# Eighteen Shades of an Interface

The target is bacterioferritin.

Target sequence: MQGNKNVIDGLNTLLGYELAAMDQYFVHSQMYLDWGLHKLYERINHEFDDEKSHATKLIERMLFLGGKPDMETRVGYKVGNTVAEMLQSDLRVEYEVADKLRTVIAMCESEKDFVTRDMLMILLDDTEMDHAHWLEQQLGLIERLGLANYQQSQM

Starting minibinder sequence: MSPAVRRLIRRARRLRPWNTGQAELIIDVAITLLGNPNVKNPAQVVRGLSELVDEAAEDKRLGRRPRR

Folding the sequences together gives this model.
Amino acid sequence: MQGNKNVIDGLNTLLGYELAAMDQYFVHSQMYLDWGLHKLYERINHEFDDEKSHATKLIERMLFLGGKPDMETRVGYKVGNTVAEMLQSDLRVEYEVADKLRTVIAMCESEKDFVTRDMLMILLDDTEMDHAHWLEQQLGLIERLGLANYQQSQM
Amino acid sequence: MSPAVRRLIRRARRLRPWNTGQAELIIDVAITLLGNPNVKNPAQVVRGLSELVDEAAEDKRLGRRPRR
């Protein structure tokens, strides 16, 4: 199918963010594993799987619309040095993804691409109500329990 | 198990039907840390988790929709 160029460009923008999130979660999961923080490892591995699923949906829709996935434009990120820095960086990524999703959703609405818009609404719900919320909970635990107690709870 | 810890866990269990994710997070952290004799500051853990329970209970009372 010949799709709307603006929708395809939007999907590629989102893909760049989702692939960067995948890379970041994968790297962070391996660091947690090395540090013996097995509960964090398992949960962040789950976040990696979720981002892979989101990227899959973006690629599938883009290909249906006749678009080409962009692997050259990447959102950069920086690996943190502590659990708190890493979780905070993860949360910033989730907020950025949510902002981009809102922009692309609004554009899909204006272009009357309701199928893409509906699919992106699912991703937005996951991003805000699952991913960002969980990270906010972890940072809240660190604040209330202290980093040492929090890390012990994650072993 | 201290009476404060038993009360904390009981309060978190009561929140489970409304906010399963938050309730289970609080219960898991409480069991993990307060069942461990090597926890550095158990009083801080009880207070911190109690504050999280208090916040969730207030959200329920005000009808604030929980996030997953």

All structures and changes in binding described here are computational predictions, not measurements.

## Step 1: L52M

L52, in the binder's third helix, packed against the target's L141 and R144. With methionine there, predicted affinity was essentially unchanged, and the starting design remained the current lead.

M52 kept both contacts, although the binder's R67 came off the target's M129. Methionine is nonpolar and close to leucine in size, so it probably covered L141 and the hydrocarbon stem of R144 about as well.

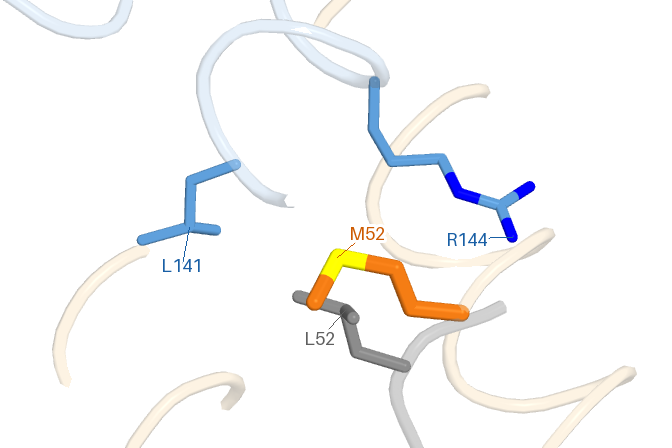
L52M beside the target's L141 and R144, with the old side chain in gray, the new one in orange and target residues in blue. Dashes in these pictures mark polar contacts in a single prediction; only those that persist from model to model count as bonds in the text.

## Step 2: L52D

The same leucine, resting on the target's L141 and R144, became aspartate. Computed binding went down sharply, and the substitution was dropped.

The complex could not be modelled reliably, so there were no new contacts to read. An acid near an arginine may look attractive, but aspartate offers little nonpolar surface, and burying its charge beside L141 would probably be costly.

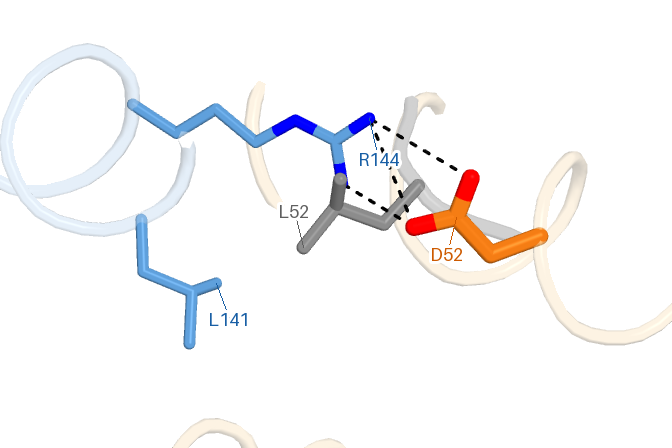
L52D with the target's L141 and R144.

## Step 3: L33H

In the binder's second helix, L33 lay against the target's N149, Q152 and S153. The histidine variant was predicted to bind worse and was set aside.

H33 hydrogen-bonded to the backbone of N149 and still touched S153, but no longer packed on N149 or Q152. The binder's Q44 also lost its bond to the target's L145 backbone. One new polar contact apparently did not make up for leucine's fit.

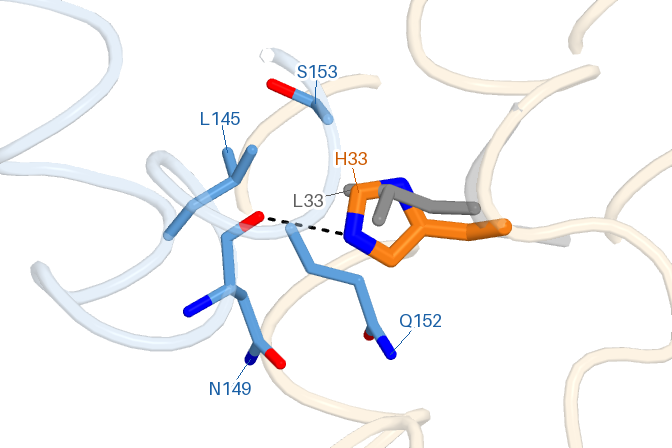
L33H with the target's L145, N149, Q152 and S153.

## Step 4: K40A

K40, in the loop between the binder's second and third helices, only grazed the target's N149. Predicted affinity was higher with alanine, and this variant became the current lead.

Three hydrogen bonds appeared, all from the loop's backbone: the binder's N38 and A40 bonded to the target's Q152, and its N41 to N149. Removing the long, charged side chain likely let the loop settle against the target. A substitution can matter mostly through what it allows its neighbors to do.

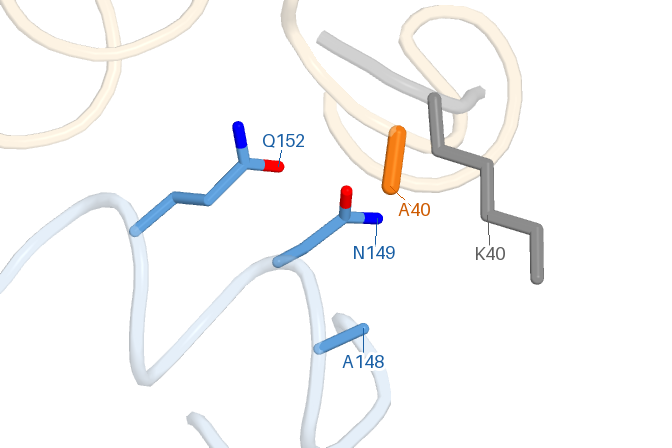
K40A with the target's A148, N149 and Q152.

## Step 5: N38T+L49V+R68Y

The binder's N38 bonded to the target's Q152 through its backbone, L49 in the third helix packed on L145, and the terminal R68 now formed a salt bridge with D130. Replacing all three lowered computed binding, so none was kept.

T38 preserved the backbone bond, the shorter V49 hardly reached L145, and Y68 traded the salt bridge for packing on the target's H133. Elsewhere in the binder, V29 gained contact with L145, Q22 lost its bond to Q137, and R67 left M129 and H133. Thinner packing and the lost charge pair were both plausible causes, but could not be separated.

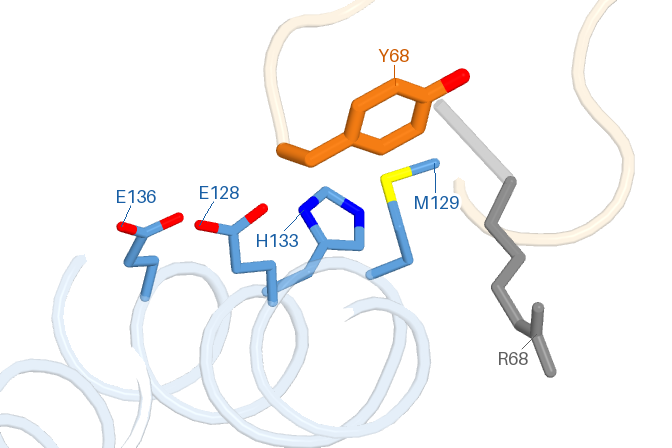
R68Y with the target's E128, M129, H133 and E136, the old binder laid onto the new pose.

## Step 6: Q44E

Q44, in the binder's third helix, packed on the target's L145 and hydrogen-bonded to its backbone. The glutamate variant was predicted to bind far worse and was discarded.

E44 merely brushed the target's N149, and all three of the loop's backbone bonds disappeared. Glutamine's amide can donate a hydrogen bond to a backbone carbonyl, whereas charged glutamate can only accept one. Despite its similar shape, the acid probably faced an oxygen it could not pair with.

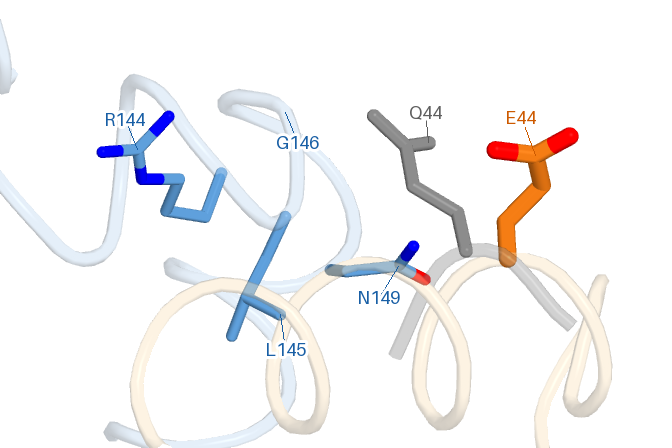
Q44E with the target's R144, L145, G146 and N149.

## Step 7: A40G

The binder's A40, whose backbone bonded to the target's Q152, was trimmed to glycine. Computed binding went down, and alanine stayed.

G40 had only marginal contact with the target's N149 and Q152. The loop's three bonds were lost, although the binder's L52 regained packing on L141. Glycine permits many more backbone shapes, so alanine may have been small enough to fit while still holding the loop in place.

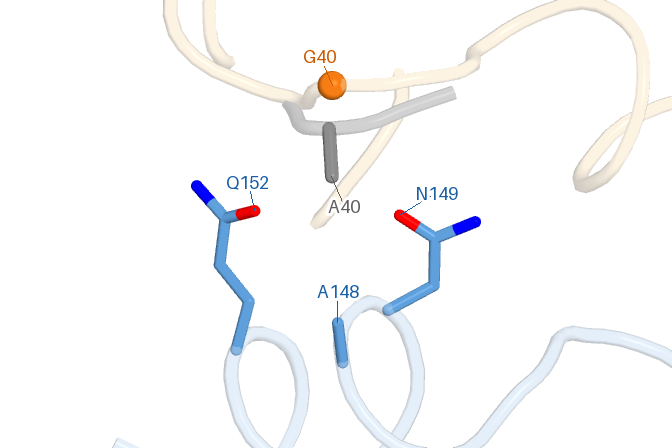
A40G with the target's A148, N149 and Q152.

## Step 8: Q22E+L25Y+T32E

These substitutions all lay in the binder's second helix. Q22 hydrogen-bonded to the target's Q137, L25 packed on Q137 and L141, and T32 bonded to K39 while touching S153. Predicted affinity was much lower, and the lead was unchanged.

E22 made no lasting contact. Y25 kept L141 and bonded to the target's Q138 but left Q137, while E32 formed a salt bridge with K39 and kept S153. Losing both contacts with Q137 may have outweighed the new polar pairs, though no single substitution could be blamed.

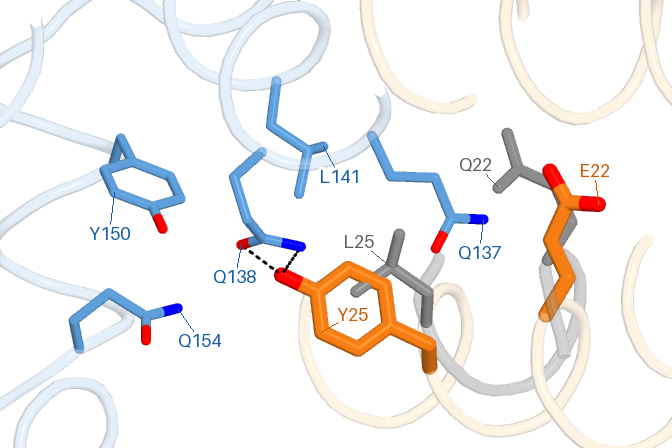
L25Y and Q22E with the target's Q137, Q138, L141, Y150 and Q154.

## Step 9: L52F

In the current lead, the binder's L52 packed on the target's R144. With phenylalanine in its place, the design was predicted to bind worse, so leucine remained.

F52 touched more of the target, spanning Q137, G140, L141 and R144. However, the binder lost the hydrogen bonds from Q22 to Q137 and from N41 to N149, as well as the salt bridge from E51 to R144. The rigid ring probably took up enough room to displace other contacts.

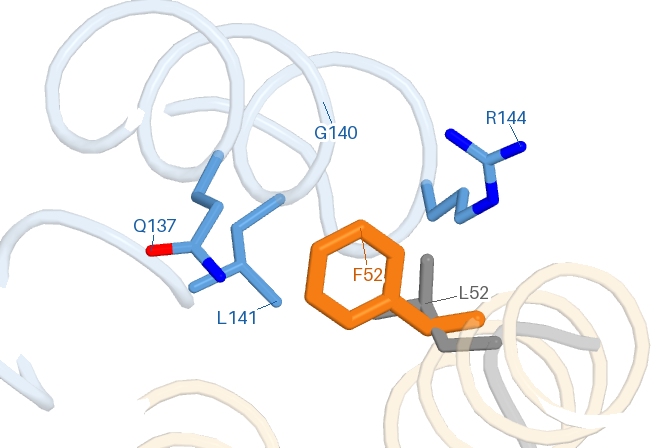
L52F with the target's Q137, G140, L141 and R144.

## Step 10: G21E

G21, in the binder's second helix, had no consistent contact with the target. Glutamate raised computed binding and joined K40A in the current lead.

E21 packed against the target's H133 and hydrogen-bonded to it, while the binder's Q22 gave up its bond to Q137. A carboxylate suits a histidine that can donate a hydrogen bond, particularly if the ring carries some positive charge. Replacing glycine may also have steadied the helix.

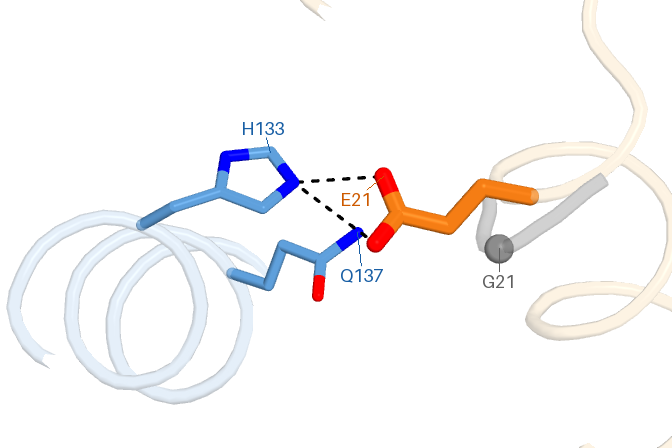
G21E with the target's H133 and Q137.

## Step 11: N36Q+Q44E+L52I

The binder's loop residue N36 scarcely touched the target's Q152, Q44 packed on L145 and bonded to its backbone, and L52 rested on R144. The combination was predicted to bind much worse and was not carried forward.

Q36 packed on Q152 and formed hydrogen bonds with it, including one to its backbone, and I52 stayed on R144. The binder's D28 and R68 gained contacts too. E44, however, left L145, and the binder's N41 lost its bond to N149. Given step 6, Q44E was the likeliest cause, and it could have hidden the effects of the other two.

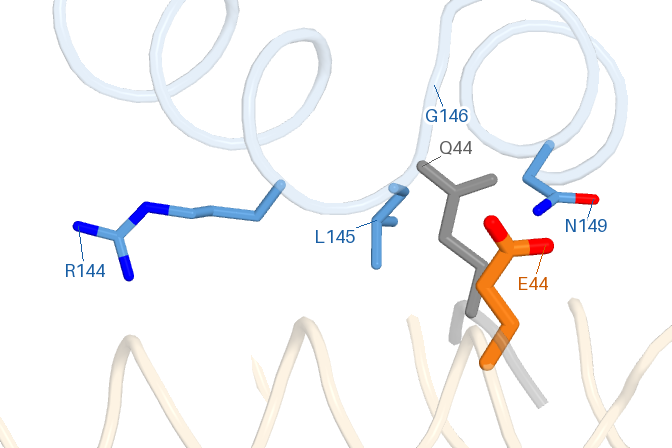
Q44E with the target's R144, L145, G146 and N149.

## Step 12: Q44E

Q44E was next made alone in the current lead, where the binder's glutamine still packed on the target's L145 and bonded to its backbone. Predicted affinity was again far lower, and Q44 was retained.

This time E44 kept the packing and even hydrogen-bonded to the target's N149, with no contacts lost elsewhere. The bond to the L145 backbone was still missing, which strengthened the inference that this position needed a neutral hydrogen-bond donor.

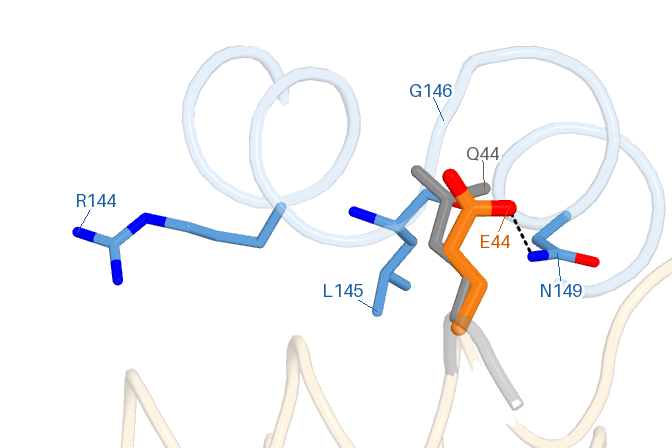
Q44E near the target's R144, L145, G146 and N149.

## Step 13: L52I

The binder's L52, packed on the target's R144, was exchanged for its isomer isoleucine. Computed binding barely moved, and the lead stayed as it was.

I52 made the same contact. Together with the methionine, aspartate and phenylalanine results, this suggested that moderate size and nonpolar character mattered more here than exact branching.

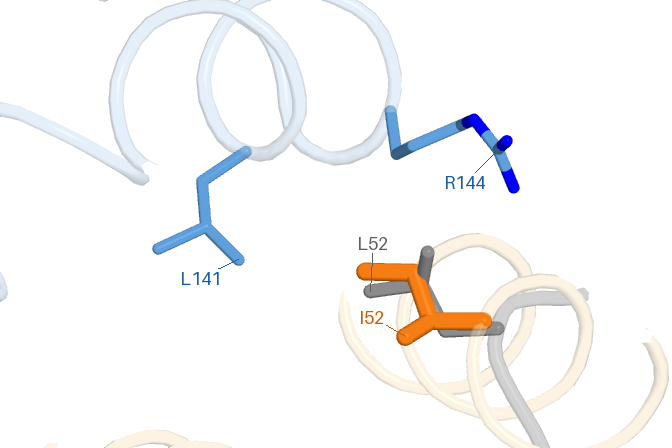
L52I with the target's L141 and R144.

## Step 14: L25Y+Q44E+R67N

The binder's L25 packed on the target's Q137 and L141, and Q44 held on to L145. In the binder's tail, R67 touched M129, packed on and bonded to H133, and formed a salt bridge with E136. Computed binding went down steeply with the three substitutions, and all were dropped.

No dependable pose emerged. Q44E alone had already caused a large predicted loss, so this step said little about tyrosine at 25 or asparagine at 67.

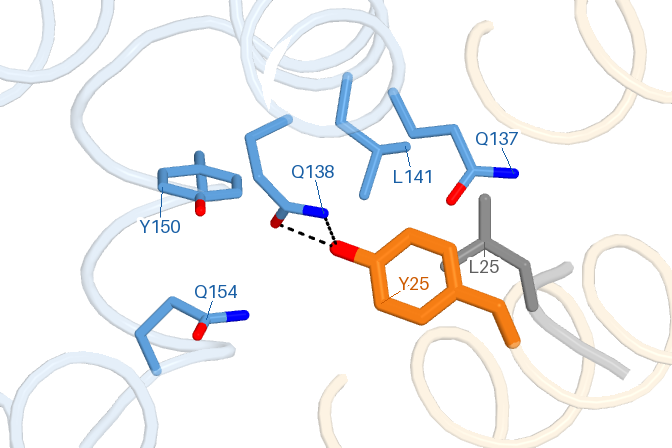
L25Y with the target's Q137, Q138, L141, Y150 and Q154.

## Step 15: E21Q

The binder's E21, which packed on and bonded to the target's H133, became its neutral counterpart, glutamine. Predicted affinity was lower, and glutamate was kept.

Q21 bonded to both H133 and the target's Q137, though it no longer packed on H133. The binder's Q22 recovered its bond to Q137, and R68 gained a salt bridge with D125 and packing on M129. These gains did not explain the result. The negative charge, or the closer fit against the histidine, may have counted for more.

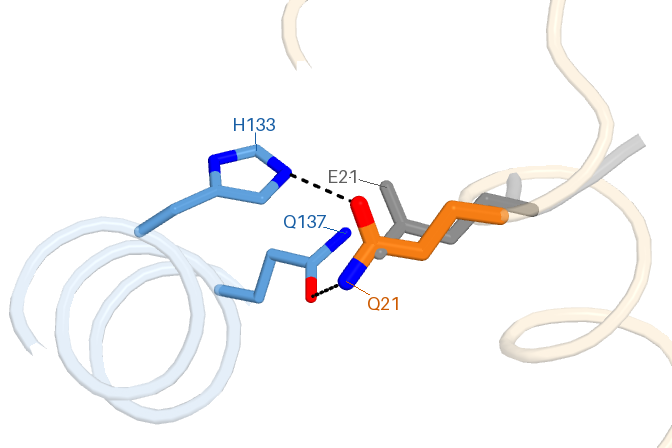
E21Q with the target's H133 and Q137.

## Step 16: E21D+L52T+R67S

Three binder side chains were shortened: E21 on the target's H133, L52 on R144, and R67 on M129, H133 and E136. This variant was predicted to bind far worse than the current lead and was abandoned.

D21 had no stable contact, T52 swapped packing for a hydrogen bond to R144, and S67 only packed on H133. The loop's three backbone bonds vanished, although the binder's D28, V29 and E51 gained contacts. Lost reach probably contributed, but each substitution's share was unknown.

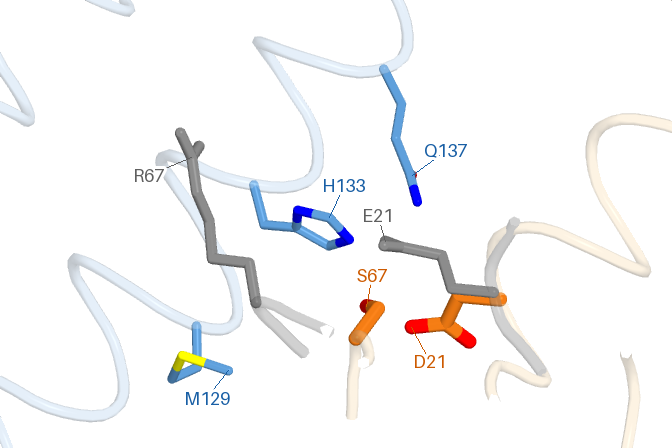
R67S and E21D with the target's M129, H133 and Q137, the old binder laid onto the new pose.

## Step 17: N36Q+L52I+D59N

The binder's N36 just grazed the target's Q152, L52 packed on R144, and D59 in the third helix made no regular contact. Computed binding went up, and all three substitutions entered the current lead.

The longer Q36 packed on the target's Q152 and M155, I52 stayed on R144, and N59 remained out of contact. The binder's D28 gained a salt bridge with the target's K39, T32 packed on K39, and V29 packed on S153, while L33 left N149. L52I alone had made little difference, which pointed to N36Q, D59N or the combination. Glutamine's extra reach was a plausible reason, but it was never tested alone.

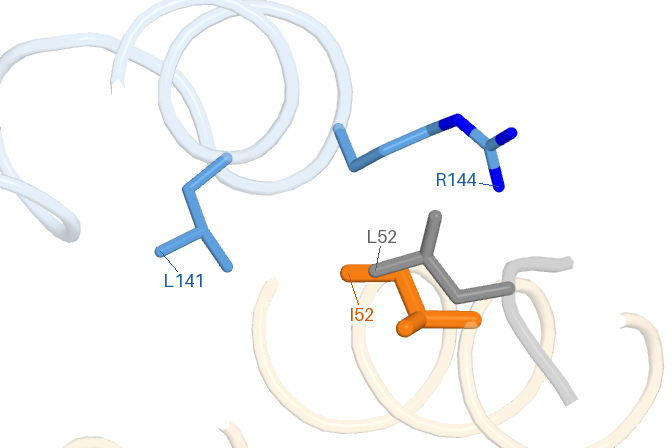
L52I beside the target's L141 and R144.

## Step 18: E55D

E55, in the binder's third helix, formed a salt bridge with the target's R144. With aspartate, predicted affinity was about the same, so the lead kept glutamate.

D55 preserved the salt bridge, and the binder's R67 gained packing on the target's H133. The long, flexible arginine could probably meet an acid of either length.

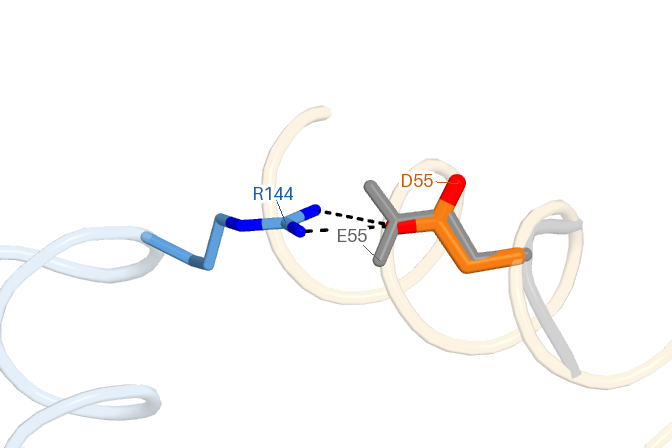
E55D with the target's R144.

## The final design

The best design was the lead from step 17, carrying G21E+N36Q+K40A+L52I+D59N. It was predicted to bind far better than the starting design, and its interface was modelled with confidence.

Final sequence: MSPAVRRLIRRARRLRPWNTEQAELIIDVAITLLGQPNVANPAQVVRGLSEIVDEAAENKRLGRRPRR

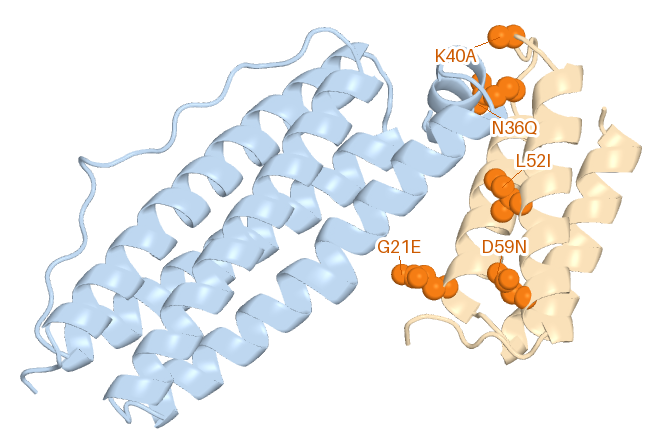
The whole final complex, with the target in pale blue, the binder in pale orange and the side chains that differ from the start as orange spheres.

## What this target wants from a binder

The predictions favored glutamine at binder position 44, apparently as a donor to the backbone of the target's R144 and L145. They also favored alanine at 40 over lysine or glycine, with the backbone of binder residues 38, 40 and 41 bonding to the target's Q152 and N149. Beside the target's H133, glutamate at binder position 21 was preferred to glycine or glutamine.

The target's R144 was best met by a medium nonpolar side chain at binder position 52, whether leucine, isoleucine or methionine. Salt bridges from the binder's E51 and E55 accompanied it, and aspartate served about as well at 55. Near the target's Q152 and S153, leucine at binder position 33 was favored over histidine.

Other contacts were less well tested. The binder's L25 and L49 covered the target's L141 and L145, Q36 reached Q152 and M155, and R67 paired with E136, but these positions were changed only in combinations. The binder's D28, paired with the target's K39, was never varied.

The predictions argued most strongly against glutamate at binder position 44 and aspartate at 52, and also against phenylalanine at 52. A new hydrogen bond or a broader contact often failed to raise predicted affinity, so each substitution had to be weighed against what it disturbed.